The target is an Arf-GAP domain-containing protein from Fungi incertae sedis.

Target sequence: MSERQSKSVQDRHERMLNEIVKQPGNEHCADCGSKNPRWASYSLGVFLCIRCAGIHRKMGTHISKVKSITMDQWTSEQIEVSSAK

Starting nanobody, numbered sequentially along the chain: QVQLVESGGGLVQPRGSLRLSCAASGFTSSILAVSWYRQAPGKEREMVSTILLRIRYTNYSDSVKGRFTISRDNAKNTVYLHMNSLKPEDTAVYYCNAYTETESPWGQGTQVTVSS

A model of the two together, with the target as the first chain:
Amino acid sequence: MSERQSKSVQDRHERMLNEIVKQPGNEHCADCGSKNPRWASYSLGVFLCIRCAGIHRKMGTHISKVKSITMDQWTSEQIEVSSAK
Amino acid sequence: QVQLVESGGGLVQPRGSLRLSCAASGFTSSILAVSWYRQAPGKEREMVSTILLRIRYTNYSDSVKGRFTISRDNAKNTVYLHMNSLKPEDTAVYYCNAYTETESPWGQGTQVTVSS
Repeated sequence: MSERQSKSVQDRHERMLNEIVKQPGNEHCADCGSKNPRWASYSLGVFLCIRCAGIHRKMGTHISKVKSITMDQWTSEQIEVSSAK
Repeated sequence: QVQLVESGGGLVQPRGSLRLSCAASGFTSSILAVSWYRQAPGKEREMVSTILLRIRYTNYSDSVKGRFTISRDNAKNTVYLHMNSLKPEDTAVYYCNAYTETESPWGQGTQVTVSS
């Protein structure tokens, strides 16, 4: 009966991220200012457009760890870092 | 296009200090991040420090943490690497590298030599 809780948690986390990105200050890429970012650095707690997320990947994970809001699974800790901003 | 020029290298005694400069010109408002790398003879180029200009975040390799500080002067379009407590192992050519949306230019490098 509780096996669907982890999937339910992941669905809830995605919905939370979609709400966080709509908040003032999150509607533009933290680097370049492009509207409607769909990526984030979960290590830095900022939202990014796909192009700047790509730049973050080139810099390396010791600087920035990026995930897609819609294509990757997030932990509660990662969401908390992103929501604090 | 962005151009970078490093300066401030030289010969210094162990435990001494140096400040390297990375002066940017061209479309400098497009720069999102600047990294310092170094390359010692016979070794691969390695990251030393990075600054994210709009996010206001800095990072350092383990080998330089606590000894080096990266900073910026927006008025001069310049990023600095303040190097303290220098060791012979820090001897290398130091390069700055900028990241923009379209390019990742490198400077030509500045030599730092720490005498043994």

Every structure, gain, loss and tie described here is computed rather than measured.

In the binder's CDR2 loop, Leu52 rests against target Met59 and Ile63, and Ile55 against target Ala30, Asp31 and Val46. Do Leu52Val and Ile55Val together weaken or strengthen the grip on the target?

Prediction: They weaken it greatly, and the starting design remains the incumbent, the best so far. No reliable bound arrangement emerges. Each valine is a carbon smaller than the residue it replaces, so the loop may no longer reach these hydrophobic surfaces.

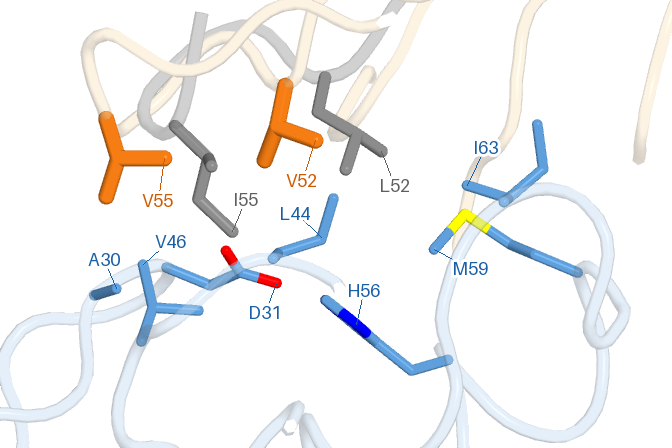
Ile55Val and Leu52Val, with old side chains gray, new ones orange, and target residues including Ala30, Val46, Met59 and Ile63 blue. In every panel, a dashed line is a polar contact in that particular model; the text goes by what most predictions agree on, which may be fewer bonds.

Binder Leu32 in CDR1 touches target Asp31, and binder Thr50 in CDR2 touches target Ile63. What is the verdict on Leu32Phe with Thr50Leu: a help, a hindrance, or neither?

Prediction: A serious hindrance, and the incumbent stays. The variant cannot be placed on the target with confidence. Added bulk may be responsible, though neither substitution can be singled out.

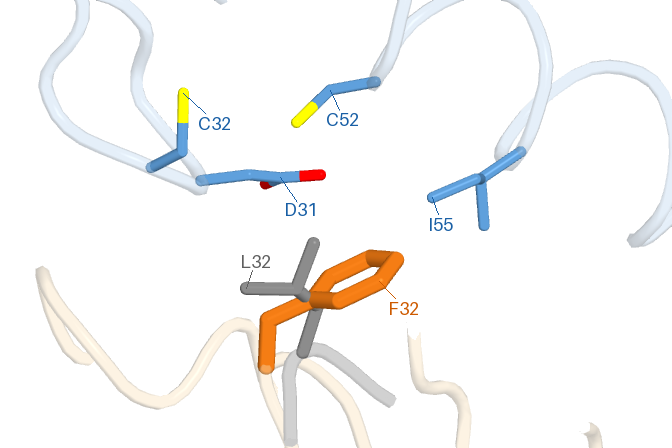
Leu32Phe with target Asp31, Cys32, Cys52 and Ile55.

What would you expect from Leu32Phe with Ile55Thr, which replace binder residues that both lie against target Asp31?

Prediction: Expect much weaker binding, with no convincing pose, so neither is kept. Threonine is smaller and more polar than isoleucine and may suit target Ala30 and Val46 poorly, although the phenylalanine could contribute.

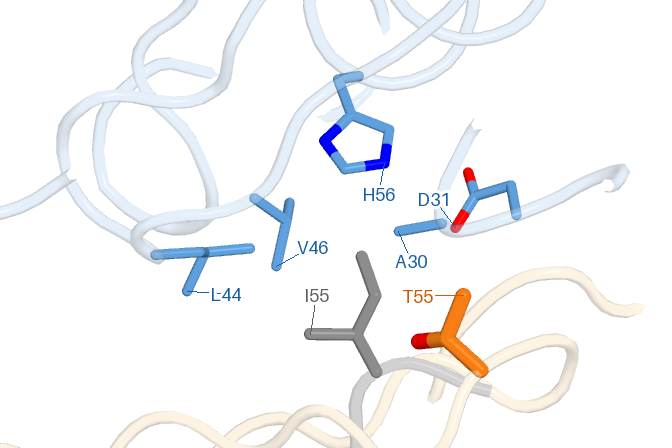
Ile55Thr with target Ala30, Asp31 and Val46.

Binder Arg54 in CDR2 hydrogen-bonds to the backbone of target Asp31, while Tyr99 in CDR3 leans on the target's Ile55 and Met59. Which binds more tightly, the incumbent or a variant with Arg54Gly and Tyr99Glu?

Prediction: The incumbent, by far. The variant has no dependable pose. Glycine removes a side chain and loosens the loop, while glutamate brings charge to a hydrophobic patch, and either could explain the loss.

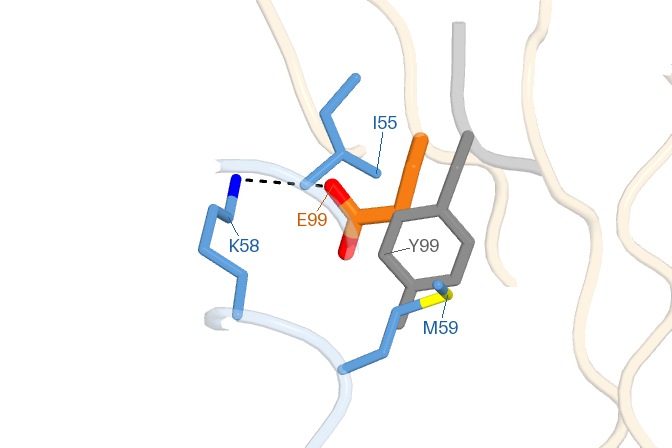
Tyr99Glu with target Ile55, Lys58 and Met59.

Close to Tyr99 and its hydrophobic partners, binder Glu101 forms a salt bridge with Arg51 on a target helix. Is Tyr99Leu with Glu101Leu an improvement on the incumbent?

Prediction: No, roughly equal, and the incumbent stays. Leu99 keeps the contacts with target Ile55 and Met59, and Leu101 lies against target Arg51 and Cys52. Binder framework residue Met47 loses target His62. Nonpolar packing may make up for the missing salt bridge.

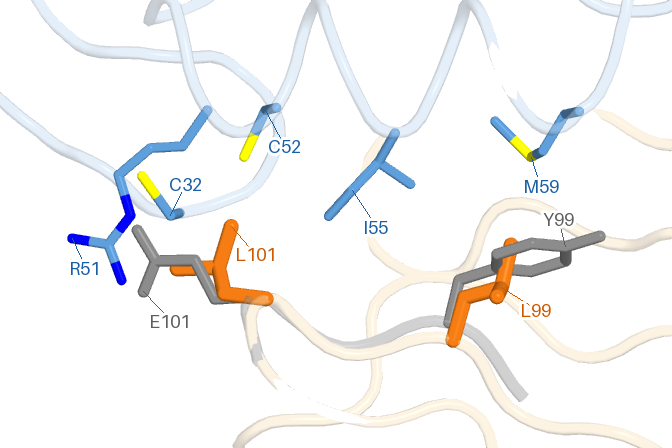
Glu101Leu and Tyr99Leu with target Arg51, Cys52, Ile55 and Met59.

Binder Ile55 covers the patch around target Val46, and binder Tyr99 the one around target Met59. Does Ile55Gly with Tyr99Glu loosen or tighten the binder's hold?

Prediction: It loosens it severely, and both are dropped. No trustworthy pose is found, plausibly because hydrophobic cover is stripped from both patches at once.

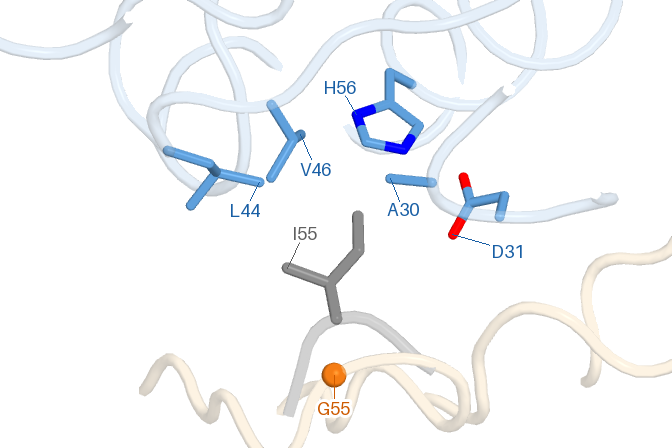
Ile55Gly laid onto the earlier design's pose, with target Ala30, Asp31 and Val46.

The binder's neighbours Arg54 and Ile55 both meet the target loop carrying Asp31. Would Arg54Ser with Ile55Thr help binding, hinder it, or do neither?

Prediction: Hinder it badly, so the incumbent stands. The variant's placement is uncertain. Short polar side chains probably cannot supply the reach and nonpolar surface of the original pair.

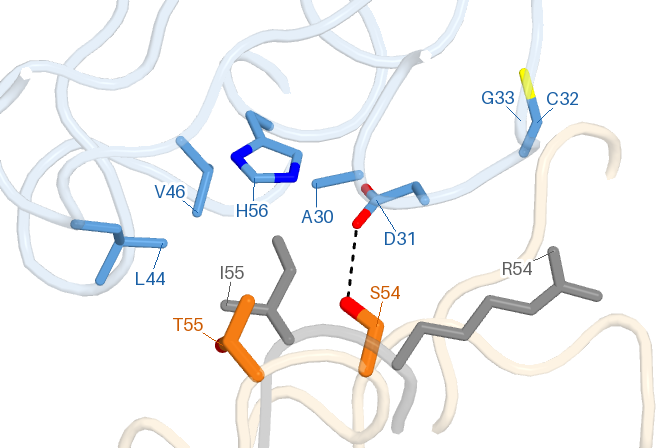
Ile55Thr and Arg54Ser with target Ala30, Asp31, Gly33 and Val46.

What should we expect if Leu32His and Ile55Lys replace the binder's aliphatic side chains beside target Asp31?

Prediction: Weaker binding, likely, and neither is retained. There is no reliable pose to inspect. Lysine might seem a partner for aspartate, but burying its charge near target Ala30 and Val46 may cost more than it returns.

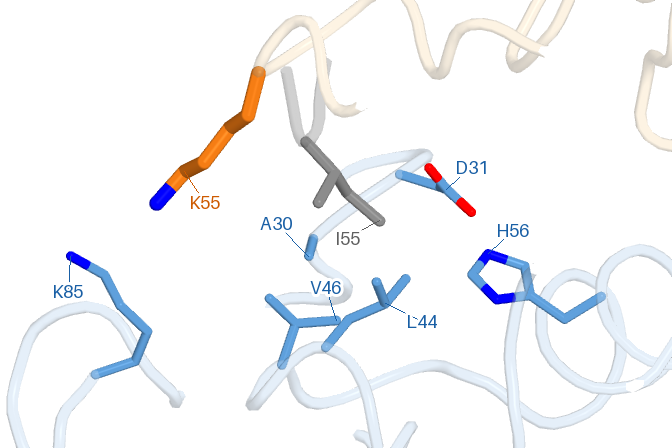
Ile55Lys laid onto the earlier design's pose, with target Ala30, Asp31, Val46 and Lys85.

Binder Ile55 sits against target Ala30, Asp31 and Val46, whereas Thr100 in CDR3 only grazes the target's own Ile55. Compare Ile55Gly plus Thr100Ser with the incumbent: which holds on more tightly?

Prediction: The incumbent, by a wide margin. The variant finds no clear position on the target. Losing the isoleucine seems the likelier cause, given how little the threonine touches, but this round does not separate them.

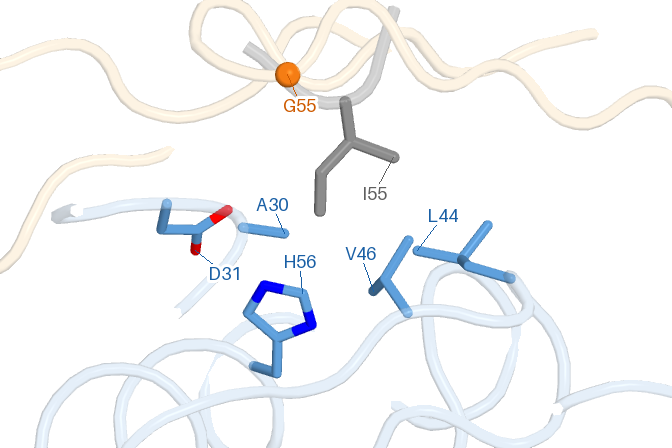
Ile55Gly with target Ala30, Asp31, Leu44 and Val46.

Binder Leu52 and Tyr99 share target Met59, and also touch target Ile63 and Ile55 respectively. Does Leu52Phe with Tyr99Trp improve on the incumbent?

Prediction: Yes, and this variant becomes the incumbent. Phe52 keeps target Met59 and Ile63 and adds Leu44 and His56. Trp99 lies against target Lys58 and Met59, and binder Asn59 gains a hydrogen bond to the backbone of target Ile63. The larger rings probably fill this mostly nonpolar surface better, with the credit belonging to the pair.

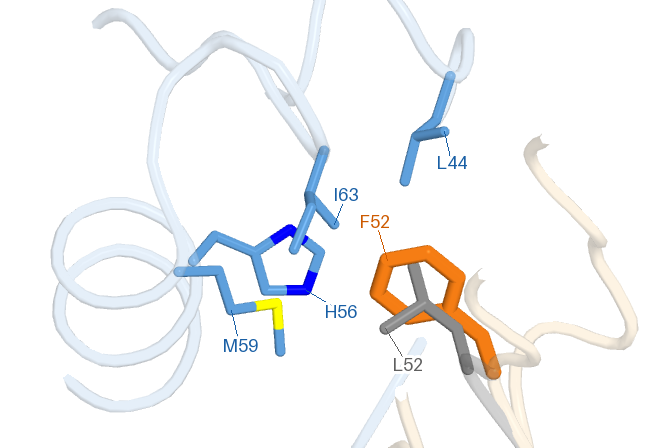
Leu52Phe with target Leu44, His56, Met59 and Ile63.

Binder Trp99 now meets target Lys58 and Met59, while Thr102 in CDR3 has no lasting target contact. Do Trp99Tyr and Thr102Ser weaken or strengthen the grip?

Prediction: Neither, it is essentially unchanged, so Trp99 and Thr102 stay. Tyr99 touches target Met59 and Ile63, while binder Met47 and Asn59 lose their contacts with that isoleucine. Either aromatic residue appears adequate at position 99.

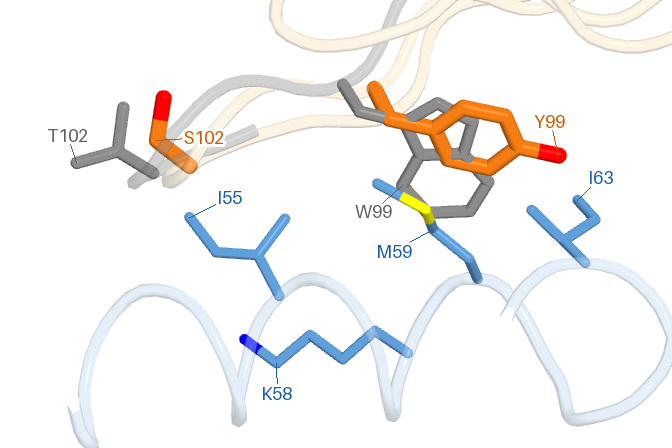
Trp99Tyr and Thr102Ser with target Ile55, Lys58, Met59 and Ile63.

Binder Glu101 pairs with target Arg51 and touches target Ile55, while Ser104 in CDR3 has no steady partner on the target. Is Glu101Leu with Ser104Asn a help, a hindrance, or neither?

Prediction: A help, and both are carried forward. Leu101 nestles against target Arg51 and Ile55, and Asn104 makes no steady contact. Target Ile55 also gains binder Trp99 and loses binder Leu32. Leucine may suit the helix's nonpolar face, including the arginine's carbon stem. Yet it only tied when paired with Tyr99Leu, so its surroundings or Asn104 may matter.

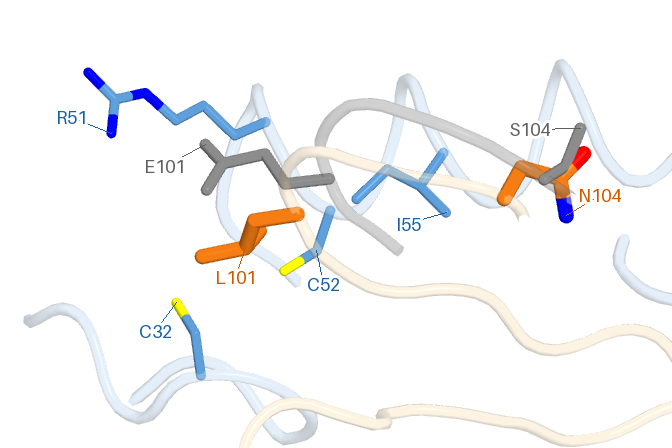
Glu101Leu and Ser104Asn with target Cys32, Arg51, Cys52 and Ile55.

Binder Ile55 still contacts target Ala30, Asp31 and Val46, and binder Thr100 just brushes target Ile55. What would you expect from Ile55Met with Thr100Ile?

Prediction: Expect weaker binding, so the incumbent stays. Met55 keeps Ala30 and Val46 but loses Asp31, Ile100 remains marginal, and binder Leu101 picks up target Cys52. Flexible, unbranched methionine may fit less snugly than isoleucine, though Ile100 could share the blame.

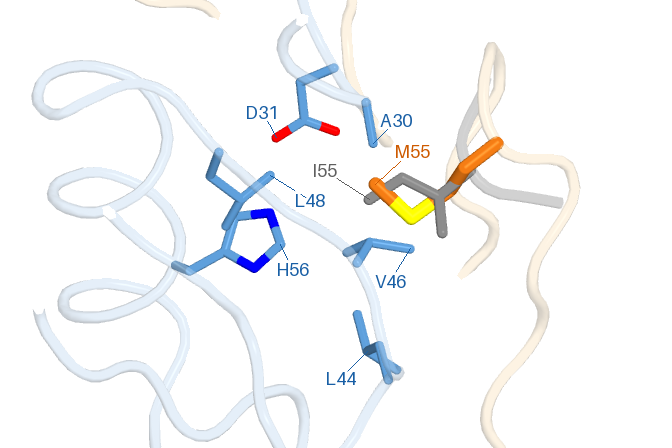
Ile55Met with target Ala30, Asp31, Val46 and Leu48.

Binder Asn59 in CDR2 hydrogen-bonds to the backbone of target Ile63. Between the Asn59Trp variant and the incumbent, which binds more tightly?

Prediction: The Asn59Trp variant, which takes over as incumbent. Trp59 gives up the hydrogen bond and lies against target His62 and Ile63. Binder Leu32 gains target Cys32, while binder Thr50 slips from Ile63. This lone substitution earns the credit, probably because a broad ring covering the target loop is worth more than the polar bond.

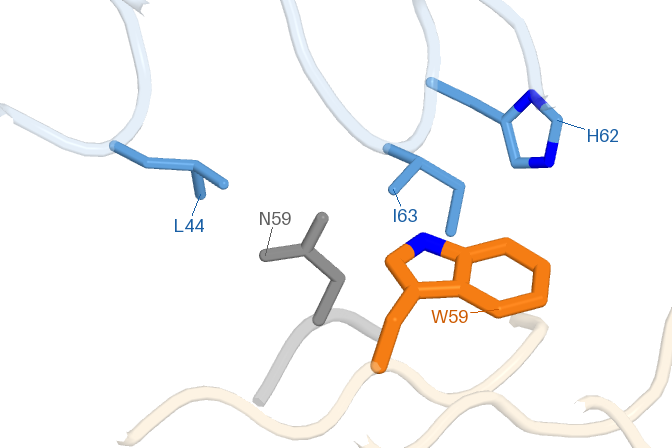
Asn59Trp with target Leu44, His62 and Ile63.

Binder Leu32 now touches target Asp31 and Cys32. Is Leu32Phe on its own an improvement?

Prediction: No, about equal, and leucine stays. Phe32 meets target Asp31 and Ile55. Binder Leu101 trades target Ile55 for Cys32 and Cys52, and binder Ile55 loses Asp31. Contacts seem merely redistributed, which suggests that the earlier losses with Leu32Phe involved its partner substitutions or the older background.

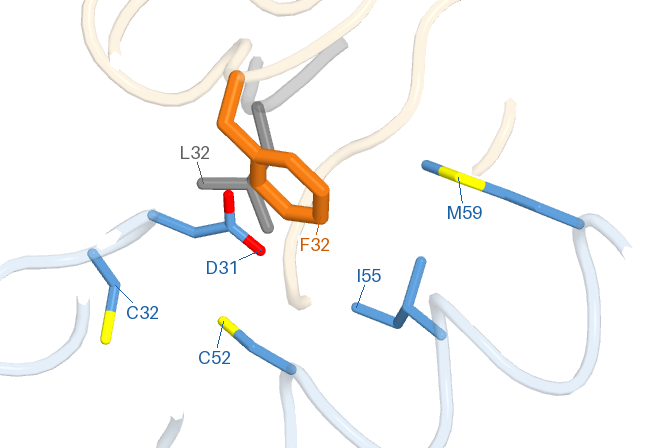
Leu32Phe with target Asp31, Cys32, Cys52, Ile55 and Met59.

With binder Ile55 on target Ala30, Asp31 and Val46, and binder Thr100 skimming target Ile55, would Ile55Leu and Thr100Trp loosen or tighten the hold?

Prediction: Loosen it, and both are set aside. Leu55 keeps the same partners and Trp100 hardly engages. Binder Leu32 moves from target Cys32 to Cys52 and Ile55, and binder Leu101 loses target Ile55. These contacts do not clearly explain the decline.

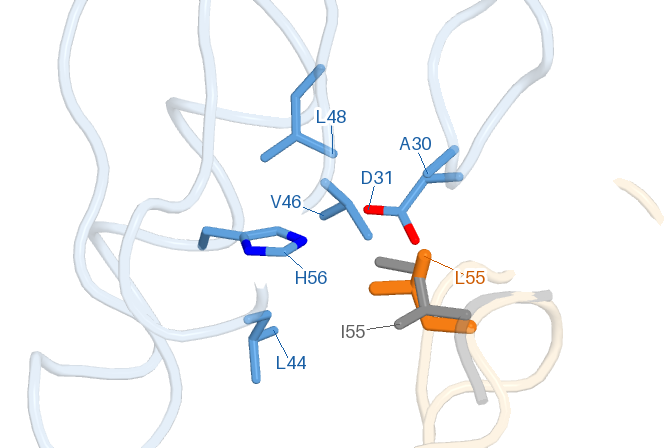
Ile55Leu with target Ala30, Asp31, Val46 and Leu48.

Binder Phe52 spans target Leu44, His56, Met59 and Ile63. What is your verdict on Phe52Ile: help, hindrance, or neither?

Prediction: Neither, really, so phenylalanine stays. Ile52 retains only Met59, and binder Ile55 loses target Asp31 and Val46. Binder Thr50 and Arg54 settle against target Ile63 and Asp31 respectively, which may compensate. A ring at position 52 appears dispensable in this background.

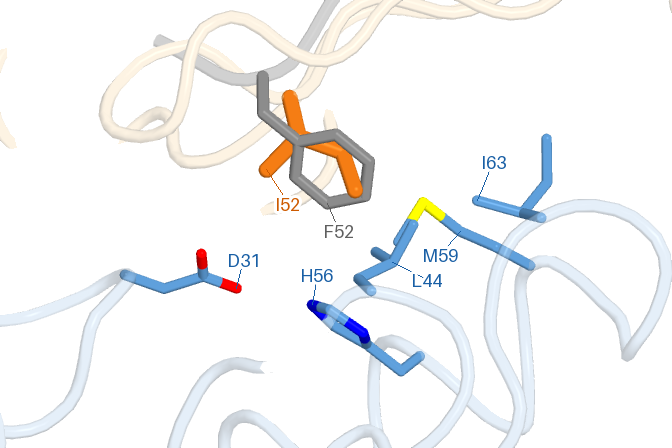
Phe52Ile with target Leu44, His56, Met59 and Ile63.

In the incumbent, binder Thr50 makes only glancing contact with target Ile63. What would you expect if Thr50Ile were applied?

Prediction: Expect roughly unchanged binding, and threonine stays. Ile50 reaches target Met59 and Ile63, but binder Met47, Phe52 and Leu101 lose target His62, Leu44 and Ile55 respectively. The local gain seems offset by those losses.

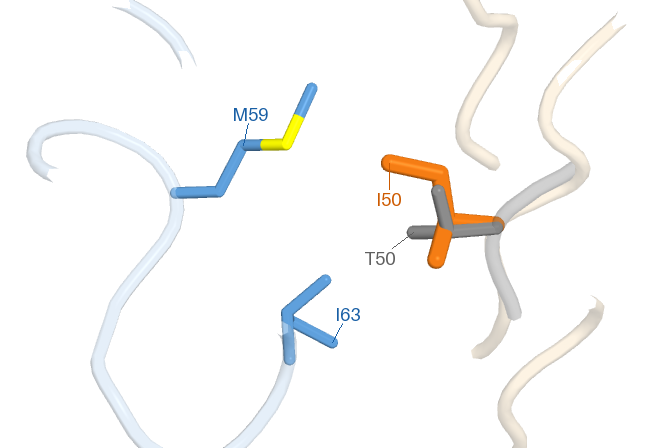
Thr50Ile with target Met59 and Ile63.

Binder Thr50 lies at the fringe of target Ile63, and binder Arg54 hydrogen-bonds to the backbone of target Asp31. Which binds more tightly, Thr50Tyr with Arg54Tyr or the incumbent?

Prediction: The incumbent, by a long way. Tyr50 touches Ile63 and hydrogen-bonds to its backbone, while Tyr54 touches Asp31 without the arginine's bond. Binder Trp59 loses target His62 and Ile63, and binder Leu32 loses target Cys32. Tyr50 may crowd out the tryptophan, and the lost bond may add to the cost.

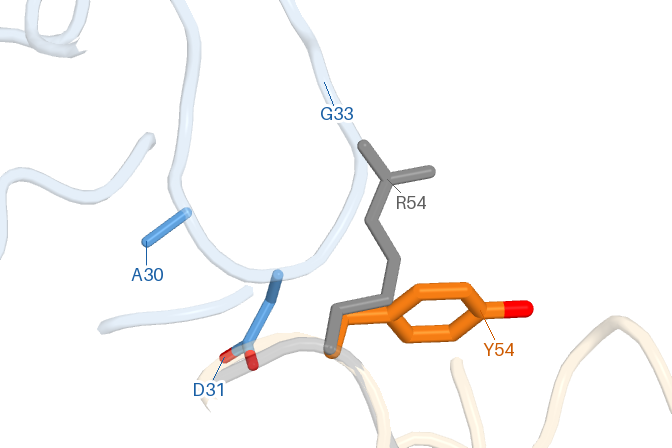
Arg54Tyr with target Ala30, Asp31 and Gly33.

The best design overall carries Leu52Phe, Asn59Trp, Tyr99Trp, Glu101Leu and Ser104Asn. It is predicted to bind far better than the starting nanobody, with moderate confidence in the modelled interface.

Final sequence: QVQLVESGGGLVQPRGSLRLSCAASGFTSSILAVSWYRQAPGKEREMVSTIFLRIRYTWYSDSVKGRFTISRDNAKNTVYLHMNSLKPEDTAVYYCNAWTLTENPWGQGTQVTVSS

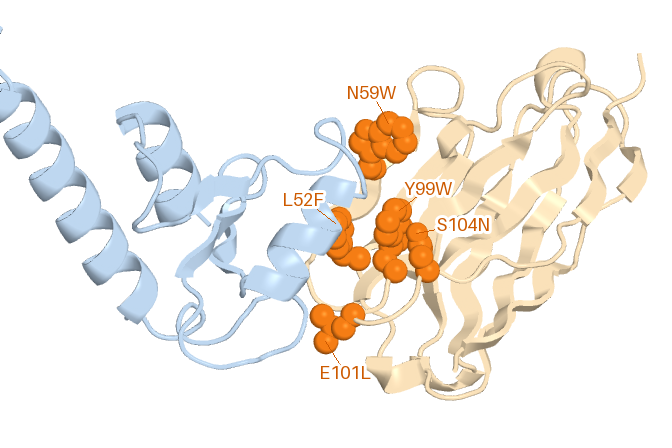
The whole final complex, with the target pale blue, the binder pale orange and side chains that differ from the start as orange spheres.

What does this target want from a binder? The predictions favor broad hydrophobic cover of its helix from Arg51 to Lys58 and the loop bearing Met59, His62 and Ile63. Tryptophan at binder position 59 has the clearest support. Position 52 accepts phenylalanine or isoleucine, and position 99 tryptophan, tyrosine or, in one pairing, leucine. Leucine at 101 can replace the salt bridge.

Around target Ala30, Asp31 and Val46, the predictions favor keeping binder Ile55 for packing and Arg54 for its hydrogen bond, with leucine or phenylalanine at binder position 32. Every variant replacing that isoleucine or arginine fares worse, although each carries a second substitution. Binder Met47 and Tyr57 complete the interface, the former against target His62 and Ile63 and the latter against Leu44.

With the same caution about paired substitutions, the predictions argue against shrinking binder positions 54 and 55, placing charge at 55 or 99, and putting leucine or tyrosine at 50, where threonine or isoleucine is enough.